# Sequence edits in a minibinder against a Pseudomonas GAF domain protein

The target is a GAF domain protein-diguanylate cyclase from Pseudomonas.

Target sequence, possibly a single domain: MRFSNTHADNPLITRAESCAIAEIEATASTLQLVSRLTQMRFVSIAKFTESDWVACAVYDAVHFGIAPGDTFALESSLCNAMRFDHKTLVIPRLSQDPKYHDHPNVGLYGFESYVAIPIFFSNGTLFGSLCAIDSQPALLDDPDVISTLEIIAKLIGLIFSMHINQQDHAS

Starting binder: MKKRRRLSDEKRLEIYEELLELMFDLLHRLGDLFYFDGGEDLEKYFAPLLKLYRFYRRYKRKYRR

Backbone model:
């Protein structure tokens, strides 16, 4: 019942992408399961455009106030490098991370743990990321947790690819 | 300053059972909604599920023992 028309009206999110997001949200509490597995209270599926990080789906139990459709400058985000290296980013404690402890998001939003897993279309191009964030450190030393998130991100990418292929055939 | 506790094996098993249920439901719905007529490699869907199933089996074995 609760499909937000925000995705359908957002110029940065296509109709095929909106349908795929709705399918993911309608099937199960995928983001809540990611939150339970990681013990991180913010989870999102984000689309990367050339310039923007676009919140496509959000589970926000930490109350950062980010909602579906919200956009942020990708260049200034913690996961900006993913556009180029396509690598999973795992930061269990930002305040002690030698590369990111001075990142503006740490002071500005109070992020302390950050995970971003790339989501690829089935043809290998980058859609965006499966992102988990918390204001507390996260216990992320179990490689099964990160591997599970990568599996989830792969399935999300396949769902997106199928909806995009379906839209191409229907048009 | 409370430290987060590591998830127990019982809670991990519960989560993996729910993930498997979710993934099978997704595959069933995709099969109903999208006719797999030639553009997609079926292995792409089963390989991730098989890996997830192996994690589930590992935790189930540990929990029962």

Nothing was measured in the laboratory: all structures and effects on binding are model predictions.

Mutant 1. With p.Leu22Val and p.Arg58Lys, the binder is predicted to bind far more tightly than the starting design, and it becomes the current lead. The start has no reliable bound position, so there are no old contacts to compare. Val22, in the binder's first helix, grazes target Thr27, Thr30 and Leu33, while Lys58, in the second, forms a salt bridge with target Asp144. The gain cannot be assigned to either edit alone.

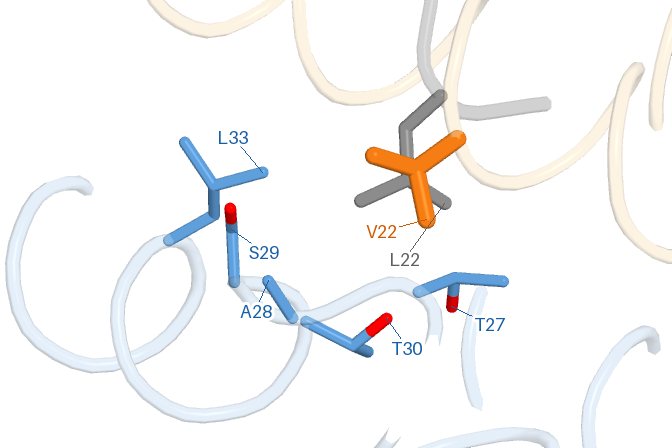
The site of p.Leu22Val with target Thr27, Thr30 and Leu33, showing the old side chain in gray, the new one in orange and target residues in blue. In every panel, a dashed line is a polar contact in that particular model; the text counts only contacts that most of the models share.

Mutant 2. The edits p.Asp25Glu and p.Phe34Thr leave predicted binding about the same and are not kept. Both lie in the first helix. Neither acid at position 25 touches the target steadily, and Thr34 rests on target Met162 as Phe34 did, suggesting that this contact needs no aromatic ring.

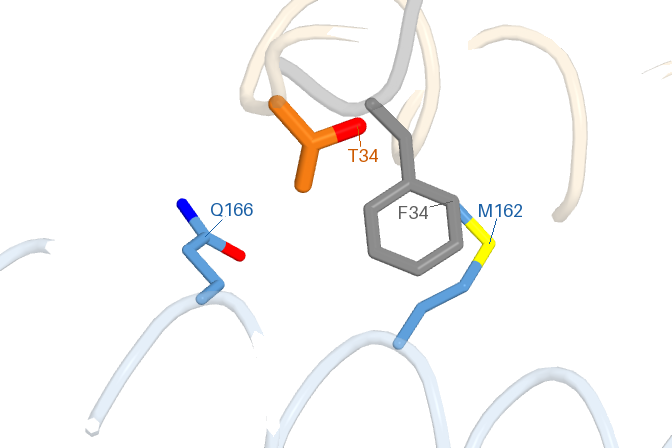
The site of p.Phe34Thr with target Met162 and Gln166, the old binder superimposed on the new pose.

Mutant 3. Combining p.Gly39Thr and p.Lys51Glu in the second helix is predicted to strengthen binding, and both are carried forward. Position 39 has no steady contact before or after, and Glu51 lies against target Ile151 as Lys51 did. Elsewhere, binder Lys44 gains target Leu158 and binder Tyr16 loses target Leu37. These shifts explain little, although an acid may suit position 51 because target Lys154 is nearby.

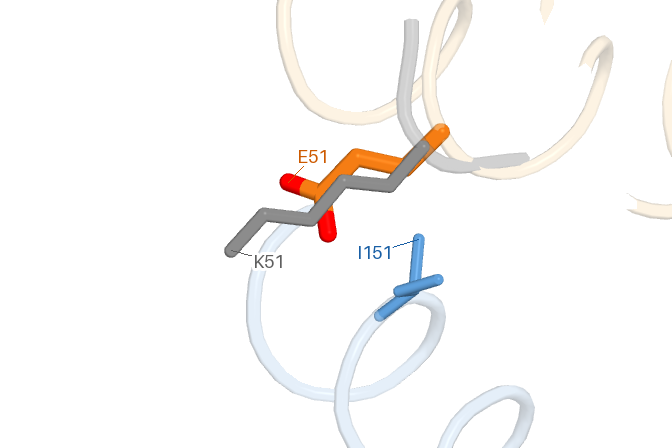
The site of p.Lys51Glu with target Ile151.

Mutant 4. The pair p.Arg6Asn and p.Tyr16Phe scores far below the current lead and is dropped. No reliable complex is predicted. In the lead, Arg6 of the binder's N-terminal loop touches target Leu139 and pairs with Asp141, while Tyr16 in the first helix packs against and hydrogen-bonds to target Thr148. Asparagine lacks the charge and phenylalanine the hydroxyl, and either loss could matter.

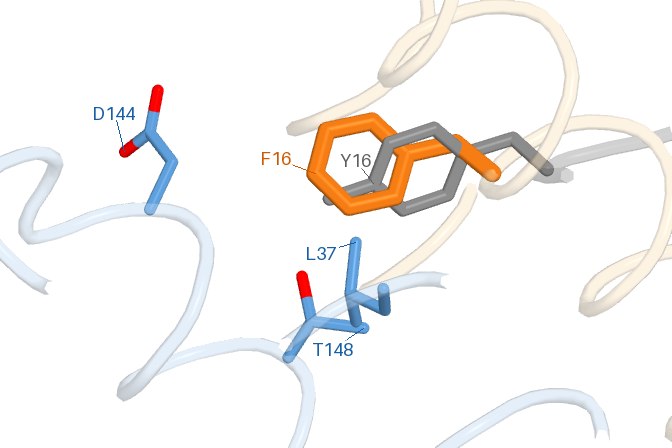
The site of p.Tyr16Phe with target Leu37, Asp144 and Thr148.

Mutant 5. With p.Arg12Lys, p.Leu19Trp and p.Leu52Ala, predicted binding is much weaker, so the lead stands. The model cannot place this mutant with confidence. In the lead's first helix, Arg12 forms a salt bridge with target Asp142, and Leu19 sits against target Leu33 and Ile152; in the second, Leu52 covers target Ile151. Tryptophan may crowd its site and alanine may leave a gap, but the three effects cannot be separated.

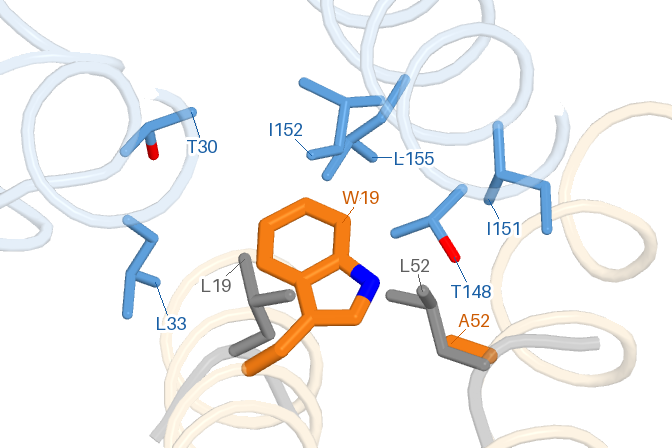
The sites of p.Leu19Trp and p.Leu52Ala with target Leu33, Ile151, Ile152 and neighbors.

Mutant 6. A binder carrying p.Arg6Ile and p.Tyr16Ala ranks far worse than the current lead and is discarded. Its placement on the target is uncertain. Isoleucine cannot pair with target Asp141, and alanine has neither the reach nor the hydroxyl that tyrosine offers target Thr148. Together with mutant 4, this suggests that at least one of these polar contacts helps anchor the binder.

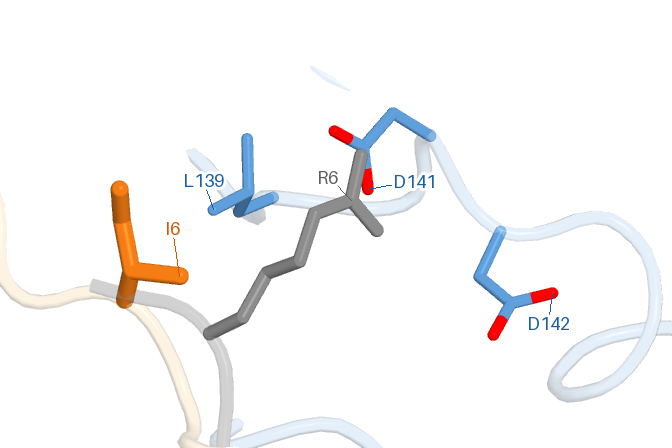
The site of p.Arg6Ile with target Leu139, Asp141 and Asp142.

Mutant 7. The edits p.Val22Ser and p.Met23Phe are predicted to strengthen binding, and this mutant becomes the lead. Val22 only brushed the target, whereas Ser22 settles against target Ala28. Met23 touched target Thr30 and Leu155, and Phe23 adds Ile152 and Ile159, though binder Lys44 loses target Leu158. Fuller coverage of this hydrophobic patch and a closer fit of the small serine are both plausible contributors.

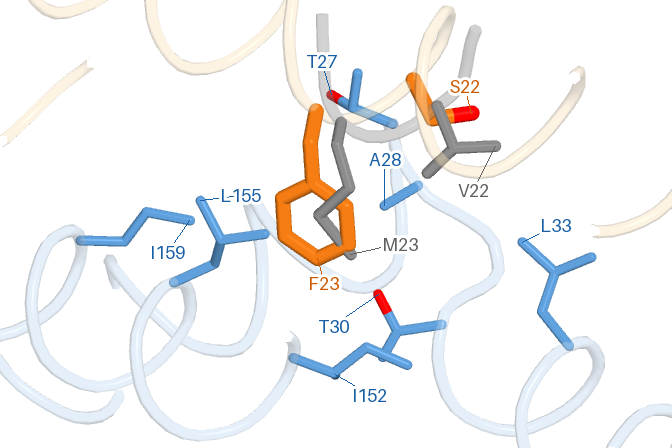
The sites of p.Met23Phe and p.Val22Ser with target Ala28, Thr30, Ile152, Leu155 and Ile159.

Mutant 8. With p.Phe23Arg and p.Glu51Leu, the binder is predicted to bind more weakly, and neither edit is kept. Arg23 hydrogen-bonds to target Thr30 and retains Leu155 but gives up Ile152 and Ile159. Binder Leu30 also loses target Ile159. Leu51 still touches target Ile151 but cannot form the salt bridge to Lys154 that Glu51 makes in the current lead. That lost pairing and a charge placed on a nonpolar patch may both be costly.

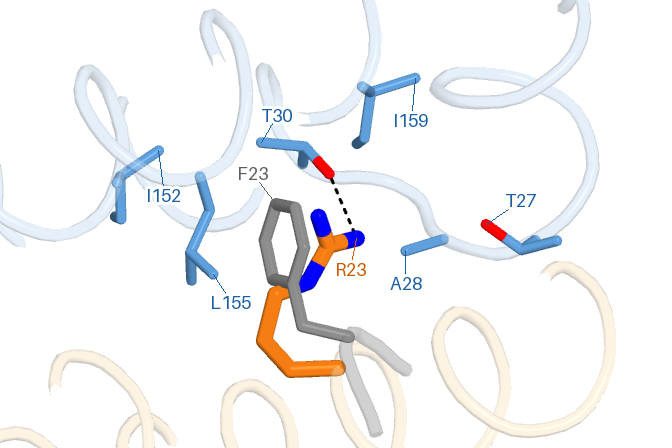
The site of p.Phe23Arg with target Thr30, Ile152, Leu155 and Ile159.

Mutant 9. Introducing p.Leu27Val and p.Tyr59Phe makes predicted binding far weaker, and the lead is unchanged. Leu27 in the first helix reaches target Met162, whereas the shorter valine makes no steady contact. Tyr59 in the second helix leans on and hydrogen-bonds to target Asp144, which phenylalanine merely skims. Each edit looks conservative, yet each removes a contact.

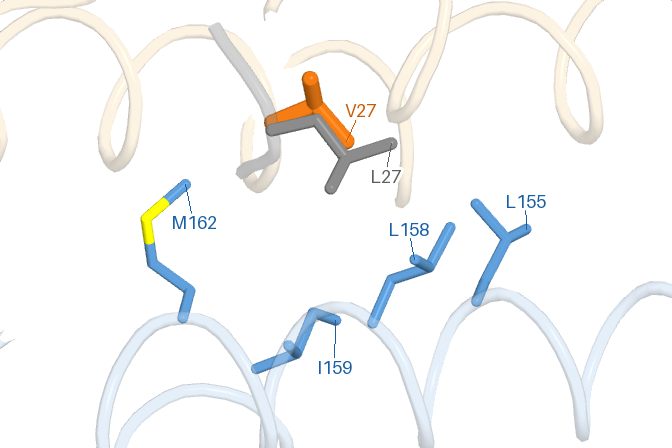
The site of p.Leu27Val with target Leu155, Leu158, Ile159 and Met162.

Mutant 10. The pair p.Arg4Glu and p.Leu19Met ranks about level with the current lead and is not adopted. In the binder's loop, Arg4 hydrogen-bonds to the backbone of target Pro137; Glu4 instead pairs with target Arg93 and touches Pro137 and Leu139. The flexible Met19 keeps target Leu33 and Ile152 and adds Leu37 and Thr148. The extra contacts bring no predicted net gain.

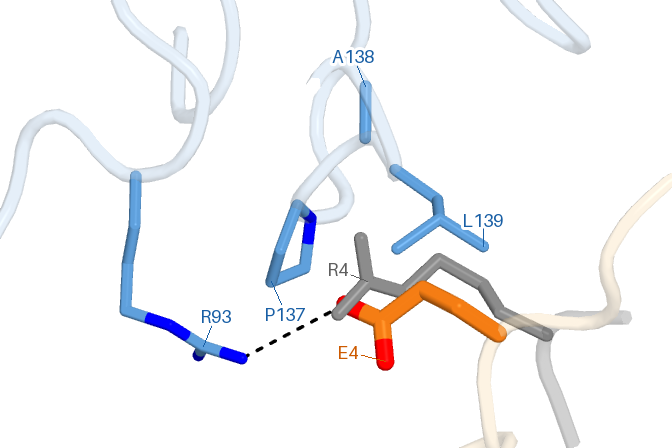
The site of p.Arg4Glu with target Arg93, Pro137 and Leu139.

Mutant 11. On its own, p.Arg4Lys makes little difference to predicted binding and is not kept. Lys4 loses the hydrogen bond to the target's Pro137 backbone and only brushes Gln39, Gln136 and Leu139. That bond therefore appears dispensable.

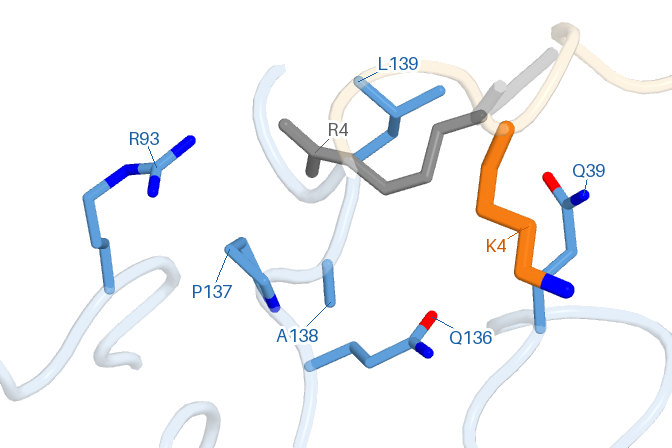
The site of p.Arg4Lys with target Gln39, Gln136, Pro137 and Leu139.

Mutant 12. The single edit p.Pro48Gly is predicted to strengthen binding and is carried forward. Pro48 in the second helix rested on target Leu155, whereas Gly48 scarcely meets Ile151 and Leu155. Elsewhere, binder Asp41 gains a hydrogen bond to target Ser122 and contact with Leu158, and binder Arg29 reaches target Thr27, while binder Leu30 loses target Ile159. Proline distorts helices, so removing it may let the binder reseat itself.

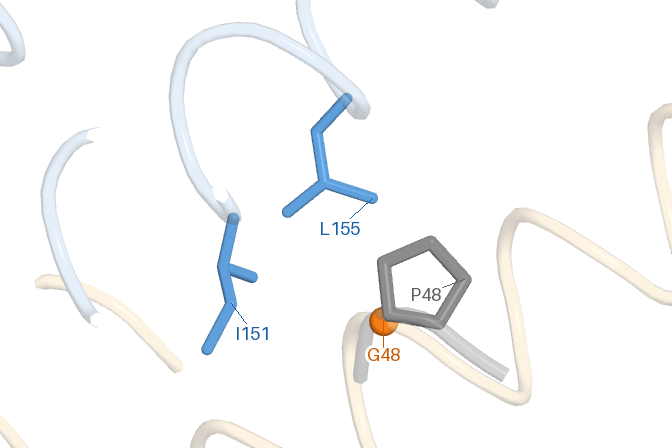
The site of p.Pro48Gly with target Ile151 and Leu155.

Mutant 13. With p.Asp25Lys, p.Phe36Leu and p.Asp37Glu, all in the first helix, the binder scores above the current lead and replaces it. Lys25 lightly touches target Thr27, where aspartate had no steady contact, and position 36 stays off the interface. The longer Glu37 lies against target Asn165, which Asp37 only grazed, and binder Leu30 regains target Ile159. These modest changes may add up, but no edit is isolated.

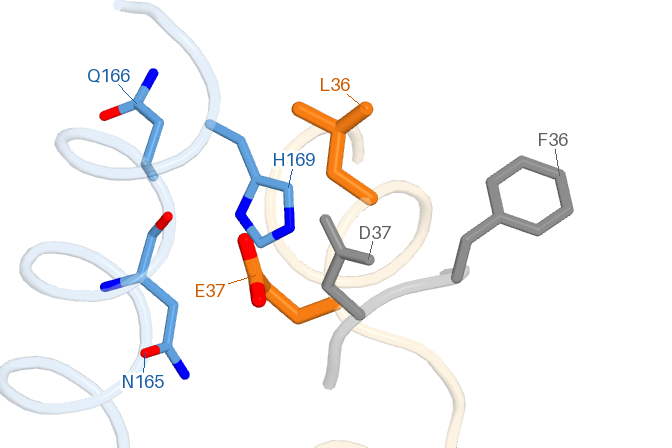
The sites of p.Asp37Glu and p.Phe36Leu with target Asn165, Gln166 and His169.

Mutant 14. Predicted binding is essentially unchanged by p.Asp41Phe, which is not retained. The ring keeps contact with target Leu158 and Met162 and extends to Ser122 and Ser161, but the hydrogen bond to Ser122 is lost. Binder Glu37 gains one to target Asn165. The gains and the loss seem to offset each other.

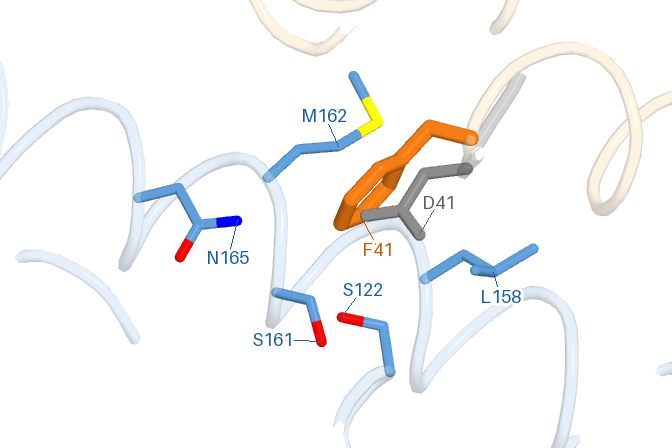
The site of p.Asp41Phe with target Ser122, Leu158, Ser161 and Met162.

Mutant 15. The edits p.Glu37Arg and p.Leu52Ile are predicted to weaken binding and are set aside. Arg37 leaves target Asn165 and makes only a glancing contact with His169, while Ile52 touches target Ile151 as leucine did. The lost contact is the more visible cause, though a β-branched residue at 52 may also suit the helix less well.

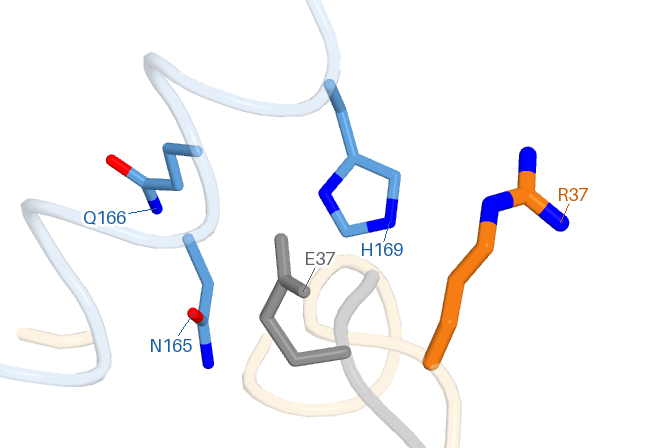
The site of p.Glu37Arg with target Asn165, Gln166 and His169.

Mutant 16. Together, p.Phe23Leu and p.Glu51Ile rank worse than the current lead and are not kept. Leu23 holds target Leu155 but loses Thr30, Ile152 and Ile159. Ile51 stays on target Ile151 without the salt bridge to Lys154. New contacts from binder Tyr16, Arg29 and Leu42, to target Leu37, Glu23 and Met162 respectively, apparently do not compensate.

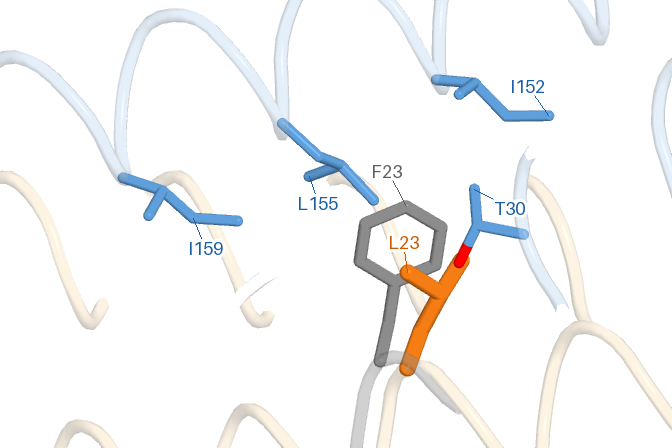
The site of p.Phe23Leu with target Thr30, Ile152, Leu155 and Ile159.

Mutant 17. Alone, p.Phe23Leu scores about the same as the current lead, which stands. Leu23 again touches only target Leu155, and binder Leu26 loses target Thr27, so the ring's wider coverage appears unnecessary. The comparison points to p.Glu51Ile, probably through the lost salt bridge, as the cause of the decline in mutant 16.

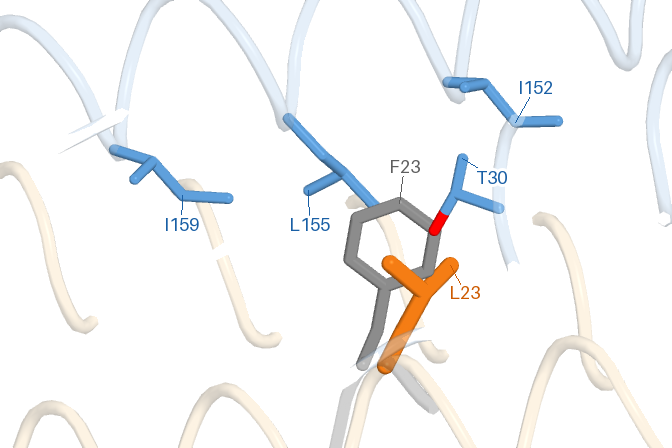
The single edit p.Phe23Leu with target Thr30, Ile152, Leu155 and Ile159.

Mutant 18. With p.Arg6His and p.Glu18Trp, predicted binding is about the same, and neither edit is adopted. His6 replaces the salt bridge to target Asp141 with a hydrogen bond and touches Leu139. Trp18 in the first helix keeps target Leu33 but loses the salt bridge to Arg36, while binder Asp41 gains a hydrogen bond to target Asn165. Arginine thus seems replaceable at position 6, at least by another residue that bonds to Asp141.

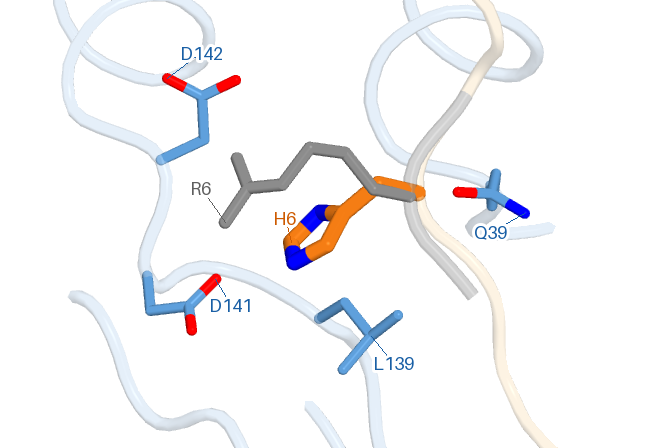
The site of p.Arg6His with target Gln39, Leu139, Asp141 and Asp142.

The best design is mutant 13, which ranks far better than the start and has a confidently predicted interface. It carries p.Leu22Ser, p.Met23Phe, p.Asp25Lys, p.Phe36Leu, p.Asp37Glu, p.Gly39Thr, p.Pro48Gly, p.Lys51Glu and p.Arg58Lys.

Final binder: MKKRRRLSDEKRLEIYEELLESFFKLLHRLGDLFYLEGTEDLEKYFAGLLELYRFYRKYKRKYRR

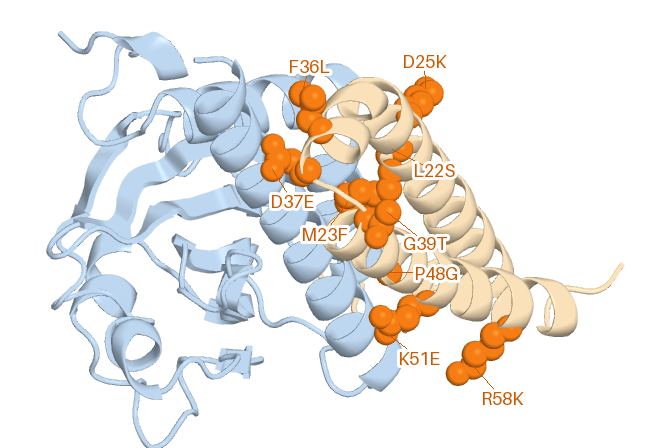
The final complex, with the target in pale blue, the binder in pale orange and side chains that differ from the start as orange spheres.

The predictions favor two helices that cover the target's hydrophobic stretch of Ile151, Ile152, Leu155, Leu158, Ile159 and Met162. Binder Leu19, Phe23, Leu26, Leu30, Phe34, Tyr45, Leu52 and Phe55 supply nonpolar surface here, although several were never varied. Position 23 accepts phenylalanine or leucine, and position 48 does better with glycine than proline.

Around this core, the predictions favor matched polar partners. The clearest is an acid at binder position 51 facing target Lys154. Other pairings worth keeping, though changed only in combination, are binder Lys58 and Tyr59 with target Asp144, binder Tyr16 with target Thr148, binder Arg12 with target Asp142, binder Glu37 with target Asn165, and arginine or histidine at 6 with target Asp141. Binder positions 4 and 41 appear tolerant.

The predictions argue against a nonpolar residue at 51. With less certainty, because these edits came in groups, they also disfavor removing either tyrosine hydroxyl at 16 or 59, shortening Leu27 or Leu52, and placing tryptophan at 19 or arginine at 23 or 37.